Our target is GATS-like protein 1.

Here is its sequence: MVQEPREDGGTHRTEPSRPRKPSVTLRVMEGSYAIARLAPDAVIPDWADGPGFVSITRTTEELSILCLAERVPREIRSDAGWCGFHFAGPFAFDETGIAAAVLQPLAEAEIGIFLVSSFDTDTLFVKMEMAGRASQVLTAAGHVIAPAL

And here is the starting minibinder: MKEKVAKFLLKLLGEGTELLKQFQKEEYYFFVFKAPMDGELYYVKATYDIDENTIRQEFKKAN

In silico complex, binder last:
């Protein structure tokens, strides 16, 4: 029994449903990505910026560059073969649980990931060989896949 | 367009994936795949919404 304009009278005999977890549309990105590790004080190389998704993070420990794998020179320490899933945004900064709703099912399935947040949204990366499993897990959790066509 | 979506799904689902059936009805493309993942075999039903450019999937273990 559900009431619309009034709370009293014909109210529920059961507990109210918990709010639903967010459902995110995840756009699969073209191309294979690599994350490269350079010294924390390294100059950002020219190959870092270019087409596709680019993330450049400097900490006191490292300069970390995520970009299309084809741009990373062979001599640079990197881990390649990452598939990107872009969250269809934008999301407001005060929207909670968006990233958790996507990451928690993947963690429970023991799928290794990393996540990059930007102003409008997040982008998730999984190893290419895990992309099918990730898709299965995300779909089962209520998320939606958008292909790159 | 249907062929592009099929190729995308074959790549996403991984090596060894076999397309069993495909057809269009109204604004949707429908696909059934047989896909190996982590030593298990799955039937995957996929529905592509042409207007929204989204895929919904249902996975069922084959055994």
């Amino acid at each position: 029994m559900v009431q619309e304009p009034r709370e009293d009278g014909g109210t529920h005999r059961t507990e109210p449903s918990r709010p639903r977890k967010p459902s995110v549309t995840l756009r699969v990105m073209e191309g294979s990505y690599a994350i490269a590790r350079l010294a924390p004080d390294a100059v950002i190389p020219d190959w870092a910026d270019g087409p596709g998704f680019v993330s450049i993070t400097r900490t006191t420990e490292e300069l970390s560059i995520l970009c299309l794998a084809e741009r990373v020179p062979r001599e640079i320490r990197s881990d390649a073969g990452w598939c990107g899933f872009h969250f269809a945004g934008p999301f407001a900064f005060d929207e909670t649980g968006i990233a958790a709703a996507v990451l928690q099912p993947l963690a429970e399935a023991e799928i290794g990931i990393f996540l990059v947040s930007s102003f409008d949204t997040d982008t998730l990366f999984v190893k290419m060989e895990m992309a099918g499993r990730a898709s299965q897990v995300l779909t089962a959790a209520g998320h939606v896949i958008a292909p790159a066509l | 367009m249907k062929e592009k979506v099929a190729k995308f799904l074959l790549k996403l689902l991984g090596e060894g994936t076999e397309l069993l059936k495909q057809f269009q009805k109204e604004e949707y493309y429908f696909f059934v795949f047989k896909a190996p993942m982590d030593g298990e075999l799955y039937y995957v039903k996929a529905t592509y919404d042409i207007d929204e450019n989204t895929i919904r999937q249902e996975f069922k273990k084959a055994n």

Every structure and binding outcome we discuss is a computed prediction, not a measurement.

## Variant 1: positions 54 and 55

We begin on the binder's fourth strand, with serine in place of Thr54 and leucine in place of Ile55. Thr54 rests on target Val144, while Ile55 touches target Ile145 and Pro147 and hydrogen-bonds to Ile145, backbone to backbone.

Compared with the parent sequence, meaning our best design so far, the predicted binding outcome is a loss. Ser54 only grazes the target, and Leu55 keeps the backbone bond but leaves Pro147. Thinner packing at either position could be responsible. We carry substitutions forward only when they bring a predicted gain.

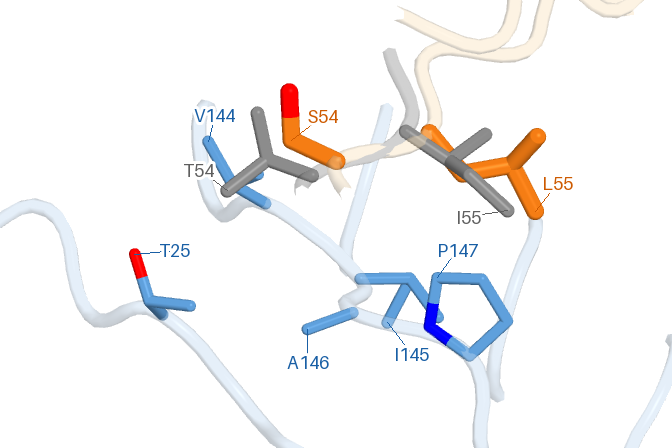
Leucine at 55 and serine at 54 near target Val144, Ile145 and Pro147, with old side chains gray, new ones orange and target residues blue. Each close-up shows one of several predicted models, with close polar atoms joined by dashes; only those that persist from model to model count as bonds in the text.

## Variant 2: positions 37, 54 and 55

Now take asparagine in place of Met37, isoleucine in place of Thr54 and methionine in place of Ile55. Met37, on the second strand, lies against target Gly132 and Arg133.

As modeled, this combination appears to impair binding severely. The binder has no reliable placement, so there are no contacts to tell us which substitution matters.

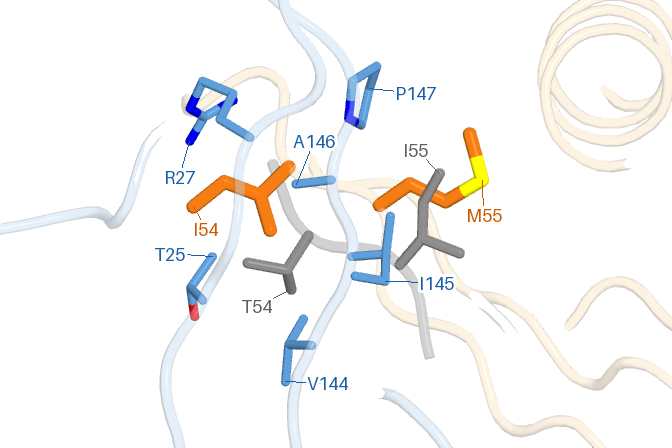
Methionine at 55 and isoleucine at 54, with target Val144 through Pro147.

## Variant 3: position 55

Here we have just tyrosine in place of Ile55, the residue lying against target Ile145 and Pro147.

When it enters the parent sequence, predicted binding declines sharply, and no dependable bound arrangement emerges. A bulky ring probably cannot fit where the two strands pair.

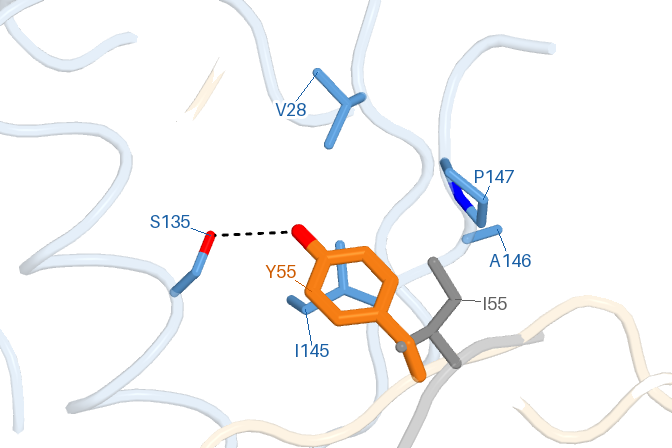
Tyrosine at 55, with target Val28, Ile145 and Pro147.

## Variant 4: positions 5 and 38

Next come leucine in place of Val5 and asparagine in place of Asp38. Val5, on the binder's helix, touches target Leu149, and Asp38, in a loop, forms a salt bridge with target Arg133.

For this variant, the interface is predicted to bind worse. Leu5 meets target Pro147 instead, and Asn38 still touches Arg133 but has no charge to pair with it. Losing either original interaction could explain the result.

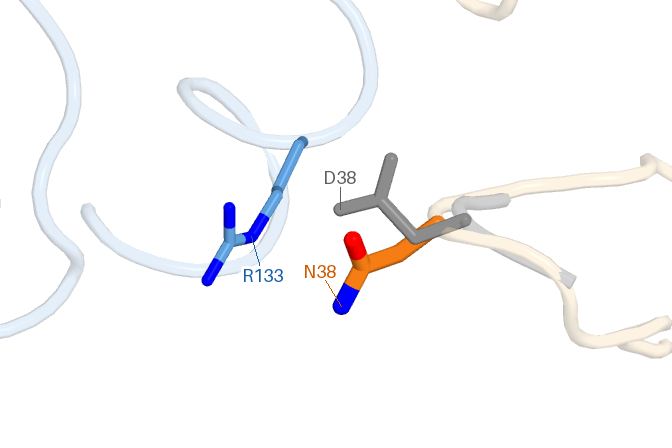
Asparagine at 38 beside target Arg133.

## Variant 5: positions 53 and 55

Consider aspartate in place of Asn53, with leucine in place of Ile55. Asn53, also on the fourth strand, only brushes target Arg27, Ala146, Pro147 and Leu149.

For this variant, binding probably deteriorates, according to the prediction. Asp53 gains a salt bridge with Arg27, but the binder's Leu55 and Phe8 both stop packing against target Ile145. The new charge pair apparently cannot offset what is lost.

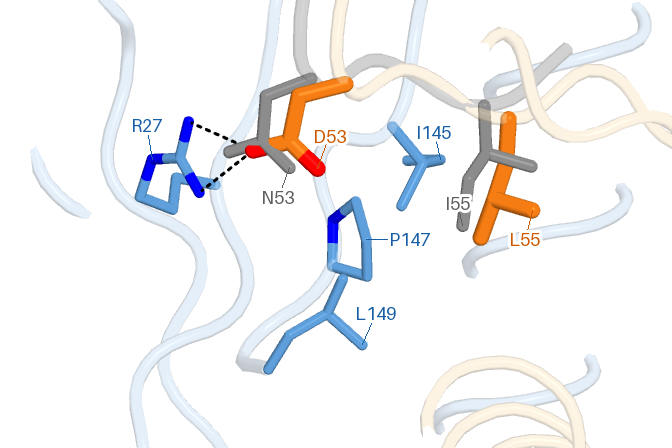
Leucine at 55 and aspartate at 53 near target Arg27, Ile145 and Pro147.

## Variant 6: positions 8 and 56

This time it is asparagine in place of Phe8 and lysine in place of Arg56. Phe8 reaches from the helix to target Val28, Ile145 and Pro147, whereas Arg56 merely skims target Val144.

Against the parent sequence, the predicted binding outcome is a large loss. Asn8 hydrogen-bonds to the backbone of target Ala148, and Lys56 makes no lasting contact. Removing a ring from a hydrophobic patch is the likelier cause, though neither substitution is tested alone.

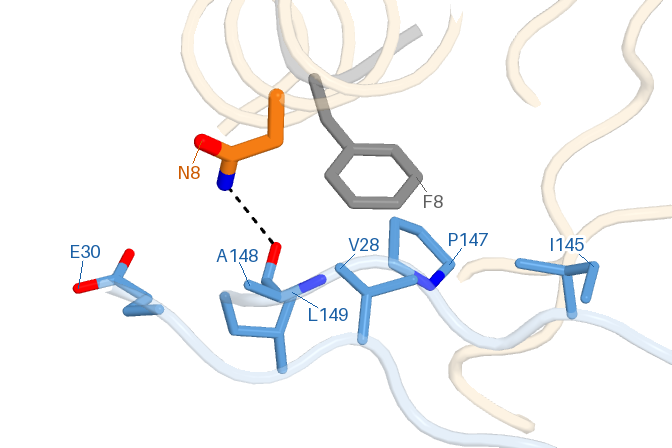
Asparagine at 8, with target Val28, Ile145, Pro147 and Ala148.

## Variant 7: positions 37 and 55

Now we have aspartate in place of Met37, which touches target Gly132 and Arg133, and valine in place of Ile55, which touches target Ile145 and Pro147.

The modeled pair appears to impair binding. Asp37 forms a salt bridge with Arg133 but gives up methionine's packing, and the shorter Val55 misses Pro147. Again, lost packing may outweigh an added charge pair.

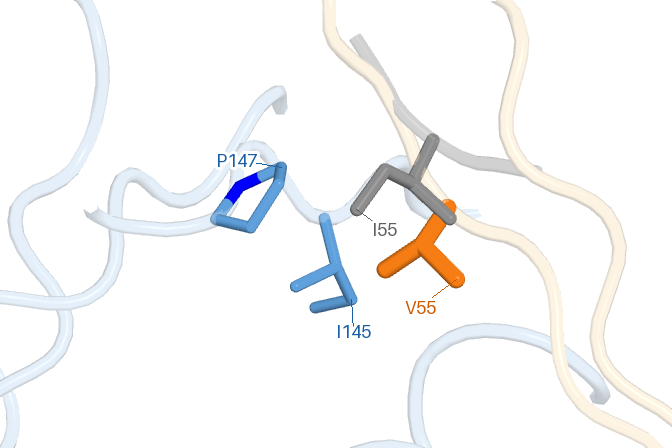
Valine at 55 near target Ile145 and Pro147.

## Variant 8: positions 8 and 55

What about methionine in place of Phe8 and asparagine in place of Ile55? Both original residues contact target Ile145 and Pro147.

With these in the parent sequence, predicted binding declines. Met8 still covers the hydrophobic patch, but Asn55 loses the backbone bond and the binder shifts. A polar side chain may anchor this strand poorly.

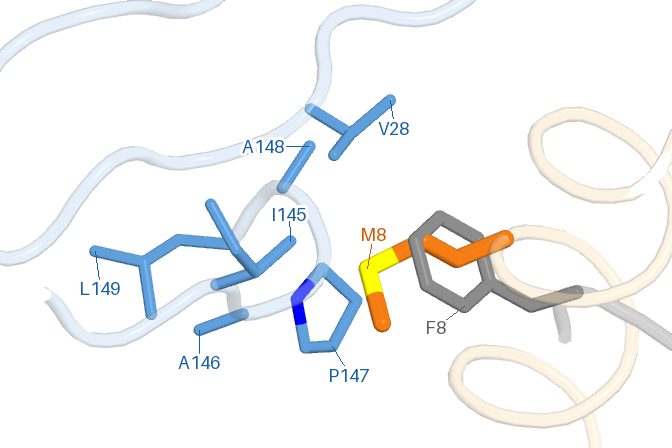
Methionine at 8 near target Val28, Ile145 and Pro147.

## Variant 9: position 57

Further along the fourth strand, we have methionine in place of Gln57. The glutamine hydrogen-bonds to Ser135 and Thr139 on the target's helix.

For this variant, the interface is predicted to bind better. Met57 gives up both bonds, stays against Thr139 and reaches target Ile145. Nonpolar packing plausibly pays more here than hydrogen bonds that water can also supply. Met57 joins the parent sequence.

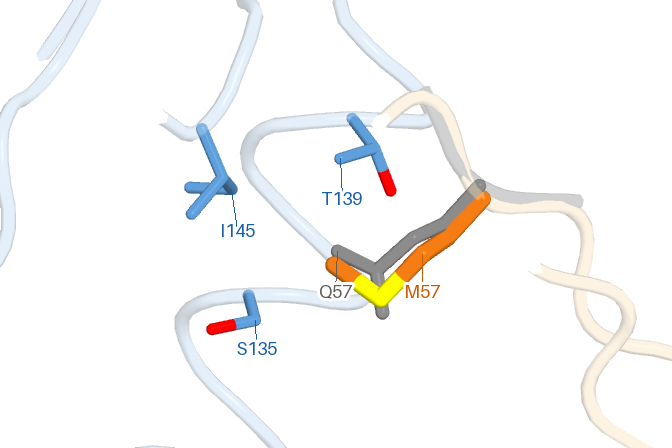
Methionine at 57 near target Ser135, Thr139 and Ile145.

## Variant 10: position 37

Next is leucine in place of Met37, which in this parent rests on target Gly132.

Binding probably persists unchanged, going by the prediction. Leu37 makes the same contact, suggesting that either aliphatic side chain serves. The parent keeps methionine.

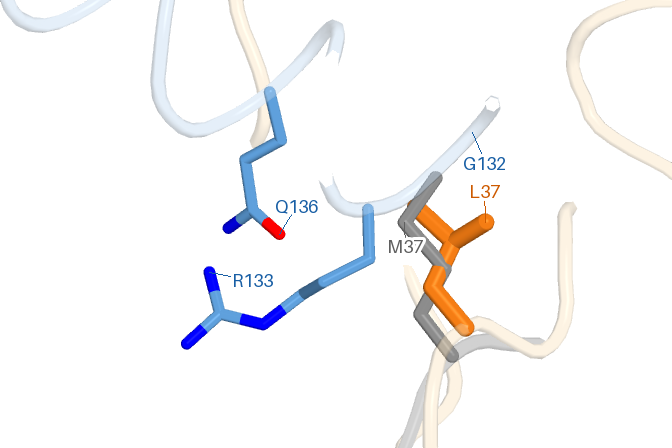
Leucine at 37 near target Gly132, Arg133 and Gln136.

## Variant 11: positions 13, 53 and 54

Three substitutions arrive together: phenylalanine in place of Leu13, aspartate in place of Asn53 and valine in place of Thr54. Leu13, on the helix, hardly reaches target Gly132; Asn53 now touches target Pro147; and Thr54 sits on target Val144.

Relative to the parent sequence, the predicted binding outcome is a gain. Phe13 settles against Gly132, Asp53 pairs with target Arg27, and Val54 keeps the Val144 contact. Glycine may leave room for a ring, and valine suits a nonpolar neighbor, but we cannot assign individual credit. All three carry forward.

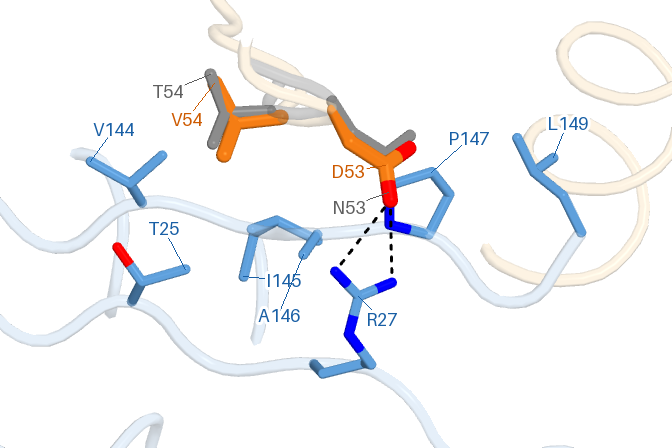
Valine at 54 and aspartate at 53 near target Arg27, Val144 and Pro147.

## Variant 12: position 38

Here is glutamate in place of Asp38, the salt-bridge partner of target Arg133.

As modeled, it appears to leave binding essentially unaffected. Glu38 keeps the bridge, so charge seems to matter more than length. Asp38 stays.

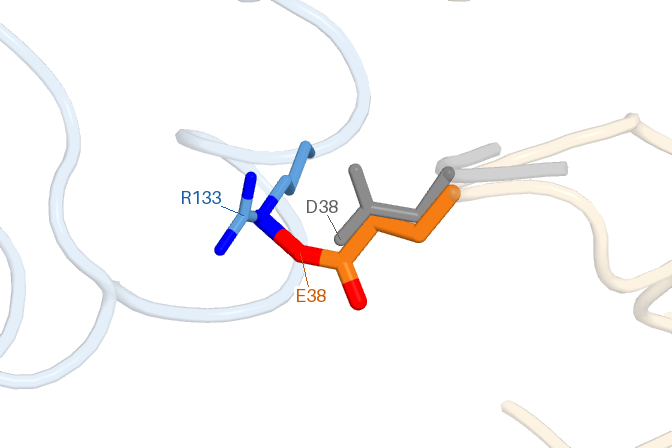
Glutamate at 38 beside target Arg133.

## Variant 13: positions 12, 37 and 54

Now take glutamine in place of Leu12, leucine in place of Met37 and tyrosine in place of Val54. Leu12 touches target Ala131 and shares a backbone hydrogen bond with target Gly132. Met37 currently meets target Gln136, and Val54 meets target Val144.

When these enter the parent sequence, predicted binding declines. Those contacts all survive, Gln12 adds a hydrogen bond to target Ser135, and Leu37 reaches Gly132, so the contacts do not explain the loss.

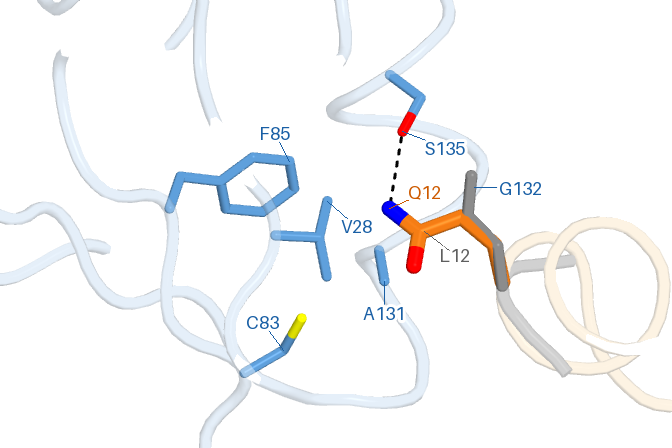
Glutamine at 12 near target Ala131, Gly132 and Ser135.

## Variant 14: positions 13, 38 and 55

This variant has tyrosine in place of Phe13, asparagine in place of Asp38 and leucine in place of Ile55. The original side chains meet target Gly132, Arg133 and Pro147, respectively.

The interface is expected to bind worse. Tyr13 and Leu55 preserve their predecessors' contacts, while Asn38 loses the salt bridge. That points toward the missing charge, though it is not isolated.

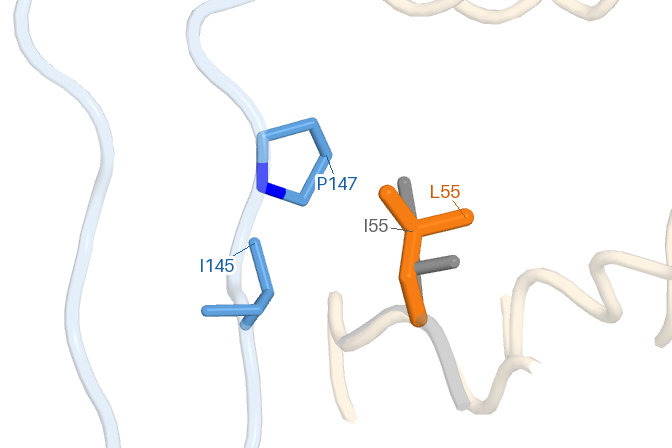
Leucine at 55 near target Ile145 and Pro147.

## Variant 15: position 37

Consider phenylalanine in place of Met37, which lies against target Gln136.

The prediction is that binding probably deteriorates. Phe37 moves onto target Gly132 and Arg133, and the binder's Phe13 loses its contact with Gly132. The two rings may be competing for one spot.

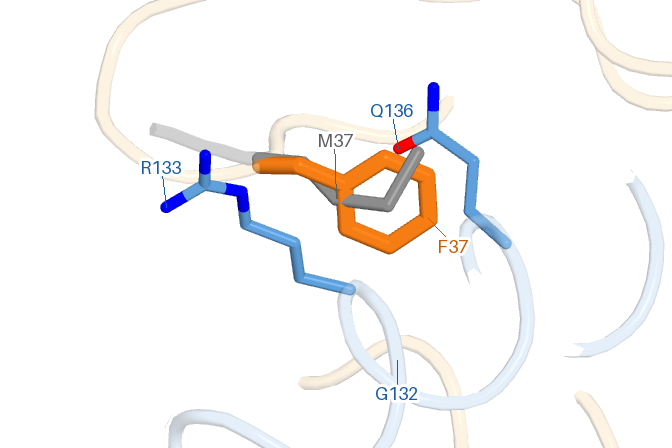
Phenylalanine at 37 near target Gly132, Arg133 and Gln136.

## Variant 16: position 55

We return to tyrosine in place of Ile55, now in the current parent, where isoleucine touches target Pro147 and bonds to the backbone of target Ile145.

Compared with that parent, the predicted binding outcome is a large loss. Once more the binder cannot be placed with confidence, which fits the idea that the ring is too big.

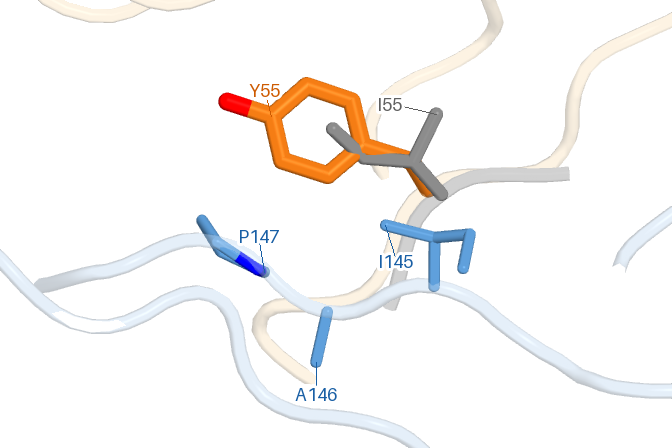
Tyrosine at 55, with target Ile145, Ala146 and Pro147.

## Variant 17: positions 5 and 59

Next come isoleucine in place of Val5 and tyrosine in place of Phe59. Val5 touches target Leu149, and Phe59 lies across target Gln136 and Thr139.

The modeled pair appears to impair binding greatly. Ile5 shifts to target Pro147, and the binder's Tyr48 also loses Leu149. Tyr59 hydrogen-bonds to the backbone of Gln136 but leaves Thr139. Either site may have little room for extra bulk.

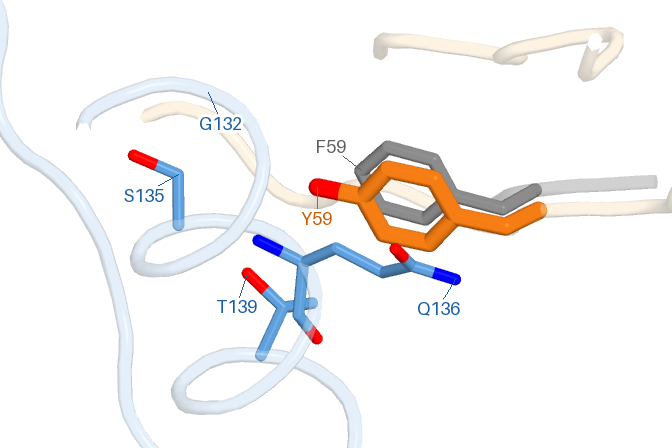
Tyrosine at 59 near target Gln136 and Thr139.

## Variant 18: positions 33 and 37

On the second strand, we have leucine in place of Phe33 and leucine in place of Met37. Phe33 has no lasting target contact, and Met37 touches target Gln136.

When both enter the parent sequence, predicted binding improves. Leu37 spans target Gly132 and Gln136, Leu33 stays off the interface, and the binder's Lys11 gains a salt bridge with target Glu30. Leu37 alone is neutral in an earlier parent, so Leu33 may help through internal packing, but that remains an inference. Both are kept.

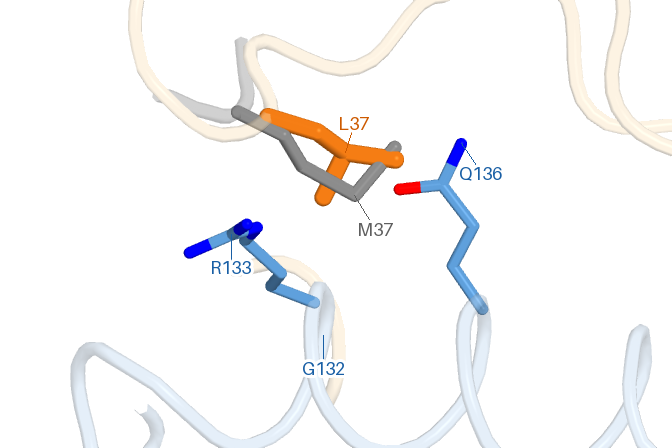
Leucine at 37 alongside target Gly132, Arg133 and Gln136.

## What this target wants

That variant is our best overall, carrying Phe13, Leu33, Leu37, Asp53, Val54 and Met57. It has a confidently modeled interface and is predicted to bind far better than the start.

Here is its sequence: MKEKVAKFLLKLFGEGTELLKQFQKEEYYFFVLKAPLDGELYYVKATYDIDEDVIRMEFKKAN

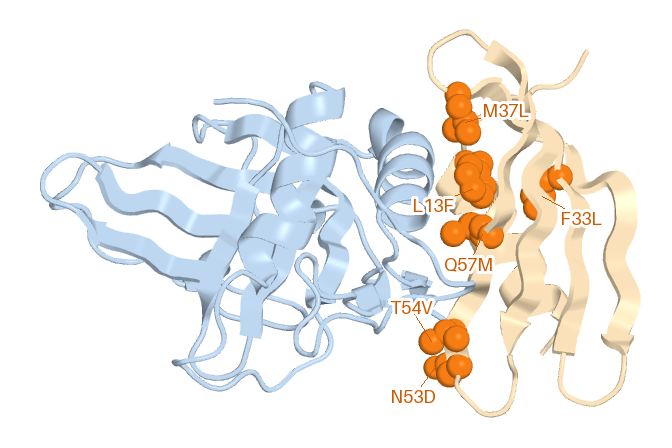
The whole final complex, with the target pale blue, the binder pale orange and side chains that differ from the start as orange spheres.

So what should you take away? The predictions favor a binder strand paired with the target's backbone at Ile145, with isoleucine at binder position 55. Every variant replacing it fares worse, although only tyrosine is tested alone.

Around that anchor they favor hydrophobic cover: binder Phe8 on target Val28 and Pro147, binder Val5 and Tyr48 on target Leu149, binder Val54 on target Val144, and binder Met57 on target Ile145. Against the target's helix, they favor the binder's Leu12, Phe13 and Phe59, with leucine or methionine at 37.

They also favor complementary charges: an acid at binder position 38 for target Arg133, accompanied in the best design by binder Asp53 for target Arg27 and binder Lys11 for target Glu30.

On the binder, the predictions argue against tyrosine at 55 and phenylalanine at 37. More tentatively, because those substitutions come in combinations, they discourage asparagine at 8 or 38, extra bulk at 5 and 59, and trading nonpolar packing for a new polar contact.